# Fitting a minibinder to a greasy, acid-edged site on a PIN-like protein

A surface that mixes oily side chains with acidic ones makes competing demands. A binder has to cover the hydrophobic parts closely while leaving the carboxylates with water or a polar partner. That was the problem posed by this site on a DUF5615 family PIN-like protein from Truepera sp. Every structure and outcome below was computed, and none was confirmed by experiment.

Target sequence: MKFLTDEHIPPALLRGLLRERPKLDIAEVRKAGLVGKPDPLILERAAAEGRILITRDVSTMPDYAYARVKAGLPMPGVFIWRRKASIGEVLASLLLITAVSQEEEWDQQVIYVPLD

Starting minibinder, 93 residues: QNLDDLIQSIKEQLKIVKKAKKPHFKVIKEFAKEYNKFLEEHKDDESEEVQREEEKYKEKLRKQLAMLRALMNHEQRLKKILKEAKERRKQQQ

Modelled complex:
């Protein structure tokens, strides 16, 4: 399962994921030269690389992701970090998802983590 | 008038979907606790018996997650239709 994390995802989440799932392929917006880029460009990079986007942007990213789906454009998936959710709650949801689901099950979908 | 009826129907469907998600999430929480406990108790055990038992936990969780995901997709679709219907009503006024 392949991810792209935005610049607001704490490094501790990535470390927790990789400790339990060392084969996860996680790219970071910070390391890919995407800091400060508009949401549509981040979504385009995620789609071009076949990555599910993990983001803390609850406000505008969902609408941009849905717009891609409506337009018939590739959108491998977006996982939205819920406001006020702890890193532990989000990590637990992501570990479950990665253990028991396949990447393609999330294609074209926007979901919120932790699962509720 | 027809837009108002559509909006109310979608709101009622959203209530039903939200209620339908609760049992699946409850089961996922309970099985995830059991799964994590199983993993900790057998962290150094690579036997085929442990691997088969682990797969049973994964399969149960996978089925519940698939059902929850389908309901989340339906809920998101309903929310989008509701937003569009409210916008159309506003433009017609």
């Amino acid at each position: 399962m392949k991810f792209l994390t935005d610049e607001h995802i704490p490094p501790a989440l990535l470390r927790g994921l990789l400790r339990e799932r060392p084969k996860l392929d996680i790219a970071e917006v910070r390391k890919a030269g995407l800091v400060g880029k508009p949401d549509p460009l981040i979504l385009e990079r995620a789609a071009a690389e076949g990555r599910i986007l993990i983001t803390r942007d609850v406000s505008t990213m969902p609408d941009y992701a849905y717009a891609r789906v409506k337009a018939g454009l590739p959108m491998p998936g977006v996982f939205i970090w819920r406001r006020k959710a702890s890193i532990g709650e989000v990590l637990a949801s992501l570990l479950l998802i990665t253990a028991v689901s396949q990447e393609e099950e999330w294609d074209q979908q926007v979901i919120y983590v932790p699962l509720d | 008038q027809n837009l108002d009826d559509l909006i109310q129907s979608i709101k009622e469907q959203l209530k039903i979907v939200k209620k339908a998600k609760k049992p699946h999430f409850k089961v996922i929480k309970e099985f995830a606790k059991e799964y994590n406990k199983f993993l900790e108790e057998h962290k150094d055990d690579e036997s085929e018996e442990v691997q088969r038992e682990e797969e049973k936990y994964k399969e149960k969780l996978r089925k519940q997650l698939a059902m929850l995901r389908a309901l989340m997709n339906h809920e998101q679709r309903l929310k989008k239709i509701l937003k569009e219907a409210k916008e159309r009503r506003k433009q017609q006024q």

The binder's second helix made most of the contacts, reaching from the target's V100 past E105, W106 and I111 to D63. Its first helix met the target's tail, L115 and D116. In each round, changes to the binder were compared with the working design, the best one so far.

## Round 1: R62K+R69E

Both changes were in the second helix. R62 had hydrogen-bonded to the backbone of target V100. R69 had lain against target E105, W106 and Q109, holding E105 by a salt bridge and a backbone hydrogen bond.

Per the model, the pair probably impaired recognition severely. No reliable bound structure emerged. Placing a negative charge beside E105 was a plausible cause, though R62K may have contributed.

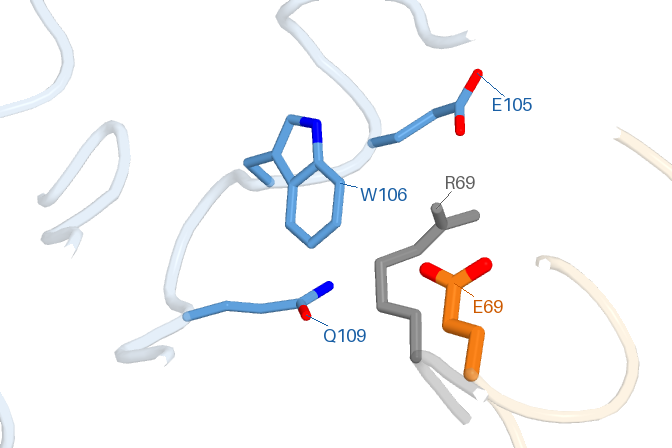
R69E laid onto the earlier pose near target E105, W106 and Q109, with the old side chain gray, the new one orange and target residues blue. Dashes in these pictures mark polar contacts in a single prediction; the text goes by what most predictions agree on, which may be fewer bonds.

## Round 2: N73V+R77F

Farther along that helix, N73 had hydrogen-bonded to target Q109, while R77 had no stable partner.

For this binder, the pair was predicted to help binding, and it entered the working design. V73 only grazed target Q109 and I111, and F77 made no lasting contact, so the contacts did little to explain the gain.

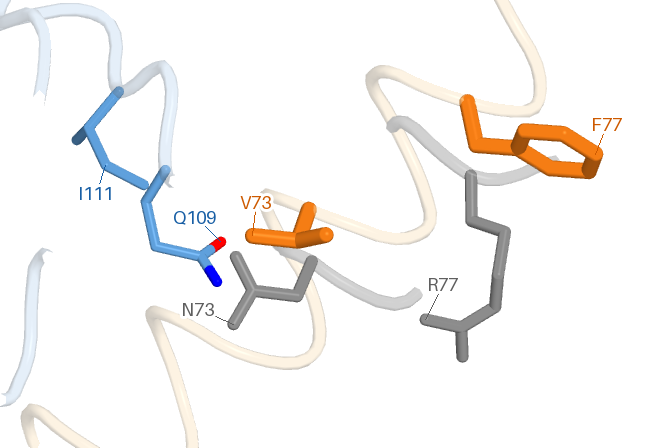
N73V+R77F with target Q109 and I111.

## Round 3: Q76A

The second helix's Q76 had hydrogen-bonded to the backbone of target V110 and rested against Y112, both strand residues.

Predicted affinity improved greatly over the working design, and Q76A was kept. Alanine fitted against V110 and Y112, the backbone at binder positions 76 and 77 hydrogen-bonded to target Y66, and binder L68 reached target L115. The smaller side chain probably let the helix settle closer, outweighing the lost glutamine bond.

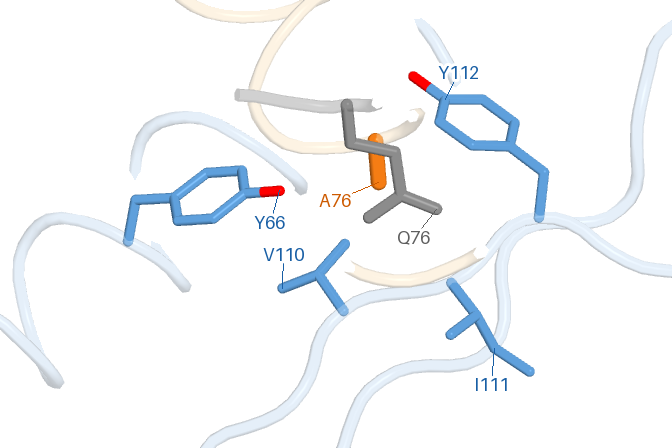
Q76A with target Y66, V110, I111 and Y112.

## Round 4: K80R

One helical turn on, K80 had leaned against target Y66.

The computed verdict was reduced binding, and lysine stayed. Arginine also lay against Y66, while the distant binder K21 traded packing on target D116 for a hydrogen bond to its backbone. These shifts offered no clear explanation.

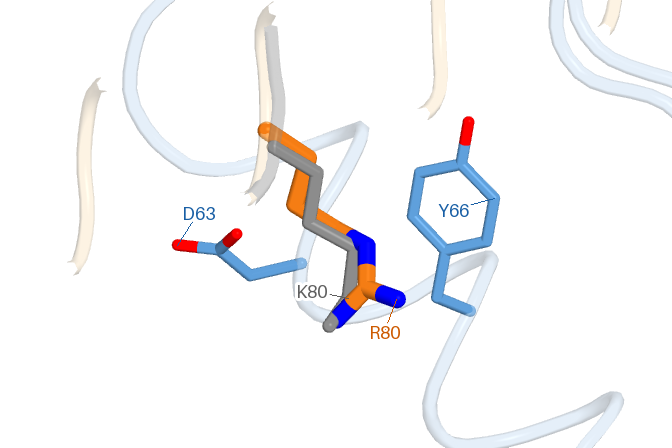
K80R with target D63 and Y66.

## Round 5: L68F+M72F

In the middle of the second helix, L68 had touched target L115, and M72 had covered both I111 and L115.

The model suggested that the pair badly impaired recognition. F68 found no consistent partner, F72 kept only L115, and binder K21 lost its salt bridge to target D116. Rigid rings may have fitted this hydrophobic patch less well than the more adaptable chains they replaced.

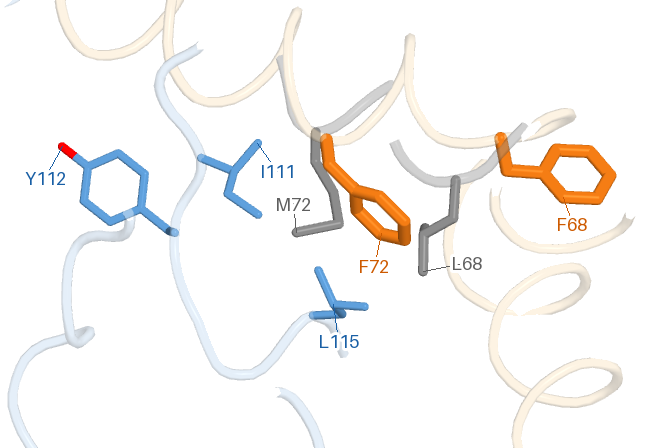
L68F+M72F with target I111, Y112 and L115.

## Round 6: V73N

This change restored the starting asparagine where V73 now sat against target Q109.

For this binder, V73N was predicted to hinder binding greatly. Asparagine touched Q109 without regaining its hydrogen bond, and binder A76 lost its contacts with target Y66 and V110. This isolated valine's value in the current design, perhaps because a small nonpolar group suited the close approach of the helix.

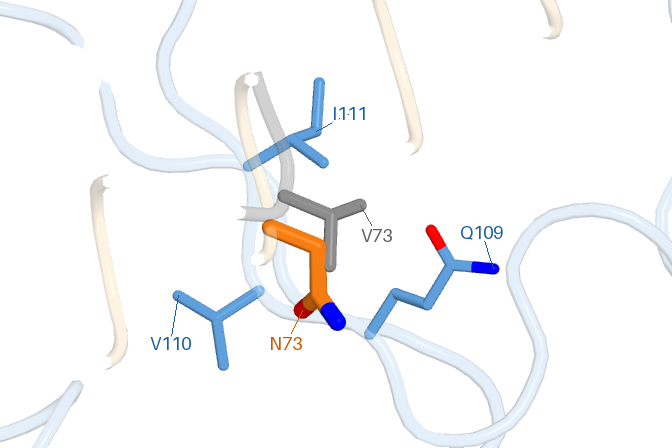
V73N with target Q109, V110 and I111.

## Round 7: R62L+L65Y

R62 had been packing against target V100 and forming a salt bridge with E105. A turn away, L65 had contacted target I97 and L115.

Modelled affinity fell far below that of the working design, and no dependable pose was found. Tyrosine may have crowded the hydrophobic patch, or leucine may have lacked a needed polar group.

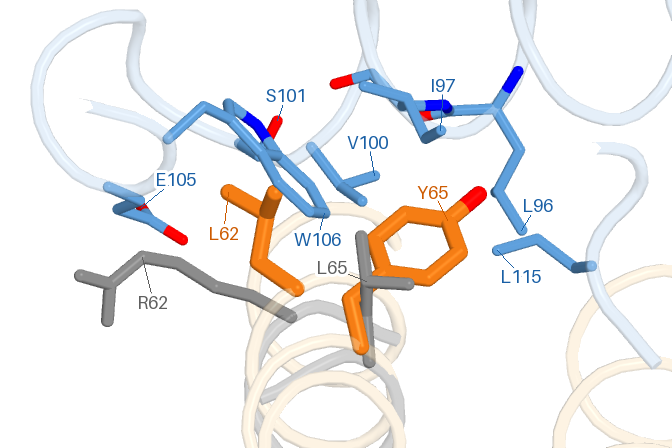
R62L+L65Y laid onto the earlier pose, with target I97, V100, E105, L115 and their neighbours.

## Round 8: R62F+K80L

These changes removed two positive charges from the second helix, R62 beside target V100 and E105, and K80 beside target Y66.

The predicted verdict was sharply reduced binding. The model could not place the binder with confidence. Both positions lay near target acids, E105 and D63, which might have been poorly served by purely hydrophobic neighbours.

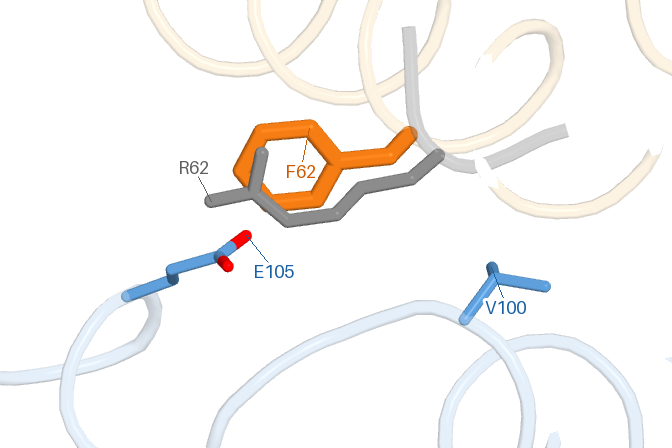
R62F with target V100 and E105.

## Round 9: R62K+R69V

Both arginines had formed salt bridges with target E105, with R62 also touching V100 and R69 touching W106.

Per the model, this pair probably weakened recognition a great deal. K62 kept a salt bridge but left V100, and V69 retained only W106. Binder L68 and M72 also lost contacts, with target L115 and I111 respectively. Valine was likely too short to span E105 and W106, although it was not tested alone.

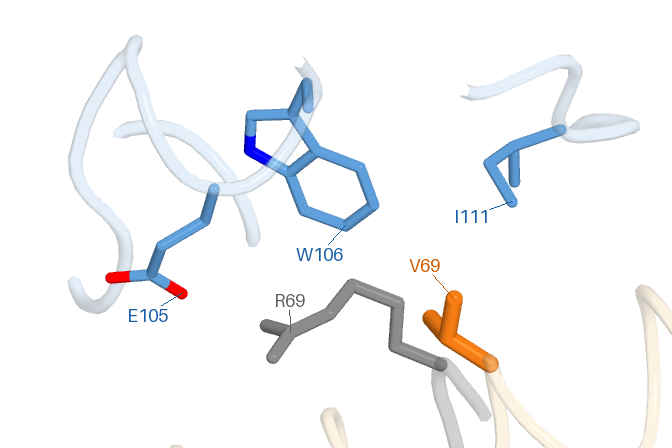
R69V with target E105, W106 and I111.

## Round 10: R62Q+V73D

R62 had linked target V100 and E105, while V73 had rested on target Q109.

For this binder, the pair was expected to hinder binding severely, and it yielded no trustworthy complex. Aspartate may have been costly to bury where even asparagine had fared poorly, but glutamine's share could not be separated.

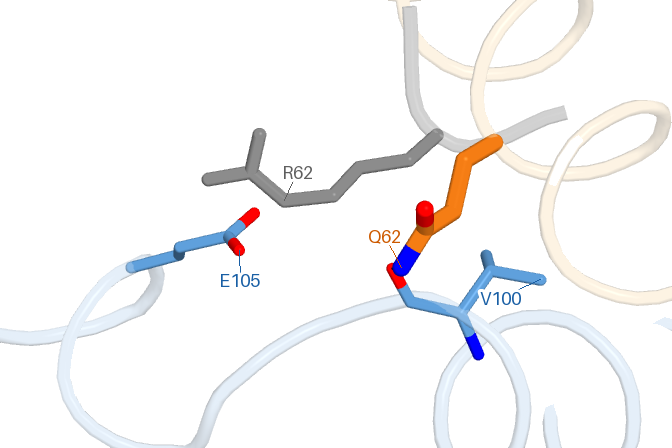
R62Q with target V100 and E105.

## Round 11: Y35V

Y35, in the first helix, had only brushed target A99.

Predicted affinity diminished relative to the working design. Valine made no persistent target contact, binder K21 lost its salt bridge to target D116, and binder L65 left target L115. The tyrosine may have mattered indirectly, by supporting the arrangement of the binder's helices.

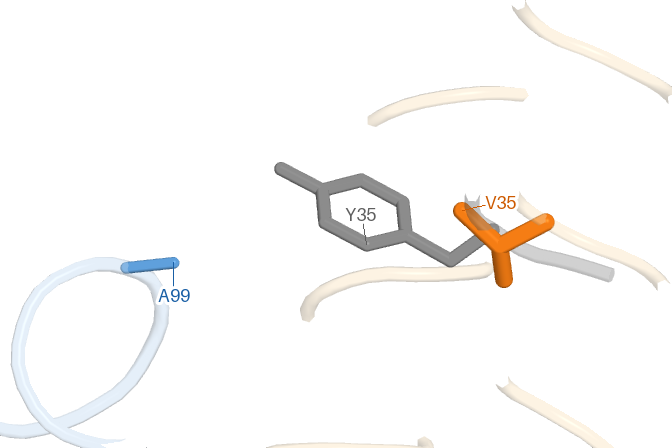
Y35V with target A99.

## Round 12: F25A+R69M

F25, in the first helix, had covered target L115 and D116. R69 had lain along target E105 and W106, pairing with the glutamate's charge.

The modelled verdict was much weaker binding. A25 touched only D116, and M69 preserved the packing but could not form the salt bridge. Binder K21 lost its bridge to D116 too. Less hydrophobic cover and fewer charge pairs could both have contributed.

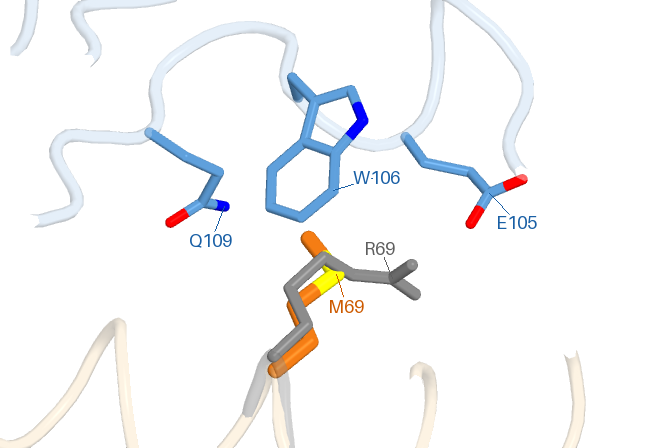
R69M with target E105, W106 and Q109.

## Round 13: R69K+A76F

R69 had engaged target E105 and W106. A76 had nestled against target V110 and Y112, its backbone bonded to Y66.

According to the model, the pair probably impaired recognition. K69 touched W106 and Q109 and hydrogen-bonded to the E105 backbone, but made no salt bridge. F76 contacted target P62, Y66 and V110, while binder L65 and L68 both left target L115. The ring may have propped the helix away, though the lysine could also have been responsible.

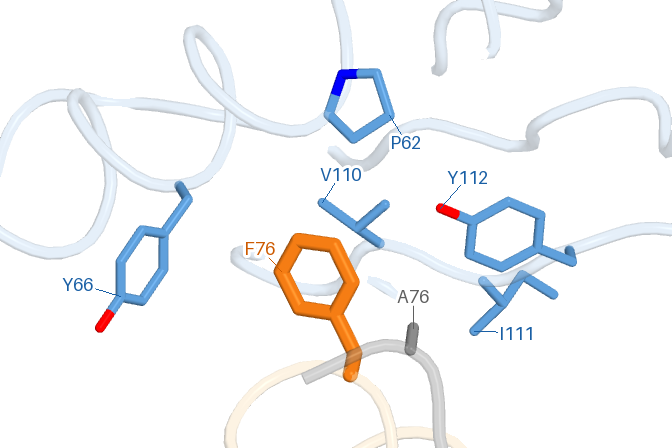
A76F with target P62, Y66, V110, I111 and Y112.

## Round 14: R62I+R69Y

Here two uncharged, bulky residues replaced the arginines that had paired with target E105 and flanked V100 and W106.

For this binder, the changes were predicted to hinder binding heavily. No convincing bound arrangement appeared. Leaving E105 without either positive partner was one likely reason.

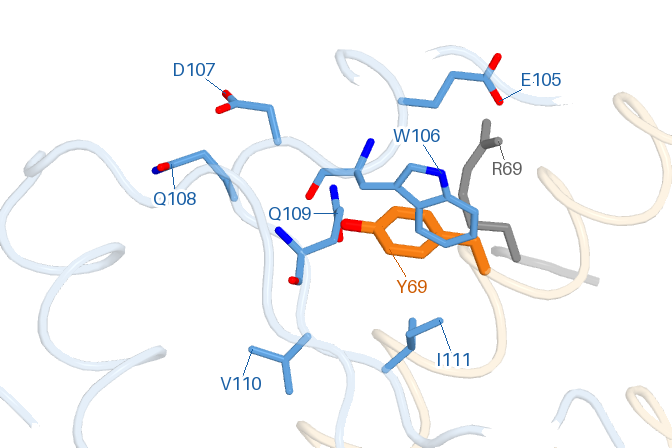
R69Y laid onto the earlier pose, with target residues E105 through I111.

## Round 15: R62S+K80H

R62 had contacted target V100 and E105, and K80 had rested on target Y66.

Computed affinity improved over the working design, and both changes were carried forward. S62 gave up the salt bridge but touched V100 and hydrogen-bonded to its backbone. H80 kept Y66 and added packing and a hydrogen bond with target D63. Either new bond could have explained the gain. Arginine at 62 was evidently dispensable, at least with H80 present and R69 still paired to E105.

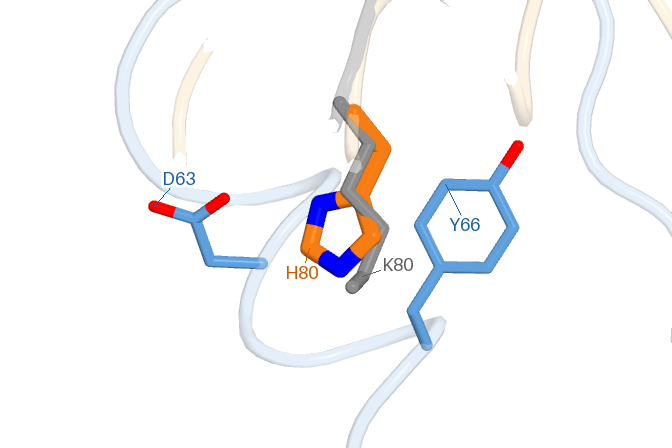
K80H with target D63 and Y66.

## Round 16: F25Y+L61V

F25 had packed against target L115 and D116, and the second helix's L61 against target L96 and V100.

The predicted verdict was reduced binding. Both replacements kept the same partners, leaving the cause unclear. The shorter valine may have fitted more loosely, or tyrosine's hydroxyl may have been awkward to accommodate.

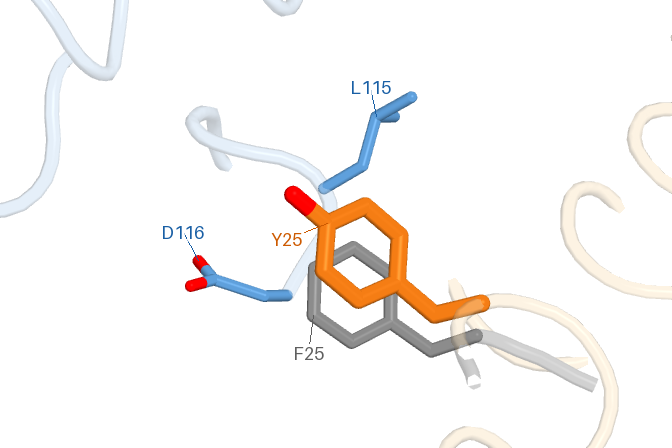
F25Y with target L115 and D116.

## Round 17: K58H

K58, in the second helix, had lain against target V100.

Per the model, K58H probably impaired recognition markedly. Histidine only skimmed target A99 and V100. Lysine's long, flexible chain likely covered the valine better than a short ring could.

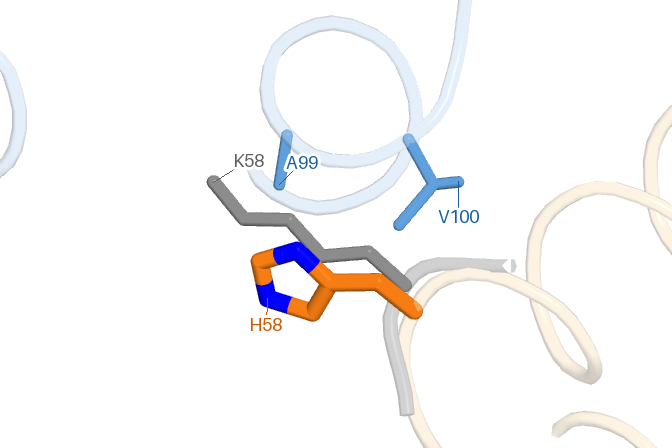
K58H with target A99 and V100.

## The best design

The design from round 15 finished best, carrying R62S+N73V+Q76A+R77F+K80H. Its interface was modelled with confidence, and its predicted binding was far better than at the start.

Final sequence: QNLDDLIQSIKEQLKIVKKAKKPHFKVIKEFAKEYNKFLEEHKDDESEEVQREEEKYKEKLSKQLAMLRALMVHEAFLKHILKEAKERRKQQQ

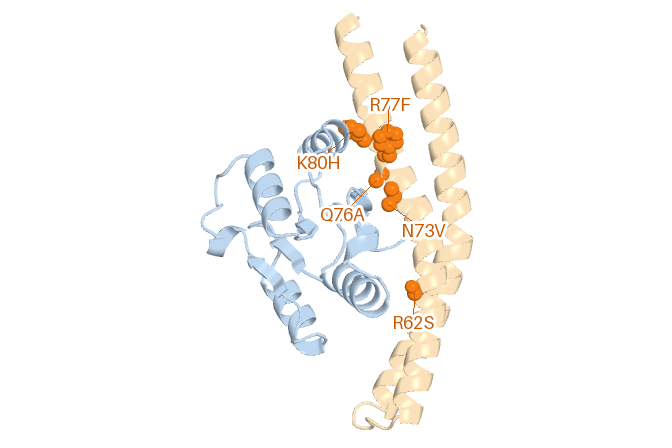
The final complex, with the target pale blue, the binder pale orange and side chains that differ from the start as orange spheres.

## What this target wants

The predictions favored a closely seated helix with small residues facing the target's strand: alanine at binder position 76 against V110 and Y112, and valine at 73 against Q109. Both were supported by single changes, as were binder K58 over target V100 and the more peripheral binder Y35.

The target's hydrophobic stretch, including L96, I97, V100, I111 and L115, was best covered by binder L61, L65, L68 and M72, with F25 over the tail. Variants that put aromatic rings at 65, 68, 72 or 76, or shortened 25 or 61, all had weaker predicted binding, though each carried a second change.

Around the edge, the models favored polar partners: binder R69 for target E105, K21 for D116, and H80 and K83 for D63, with S62 bonding to the V100 backbone. Every variant lacking R69 fared worse, although that residue was never changed alone. The predictions also argued against asparagine at 73 and arginine at 80 and, less directly, against acids at 69 or 73 and large hydrophobic side chains at 62.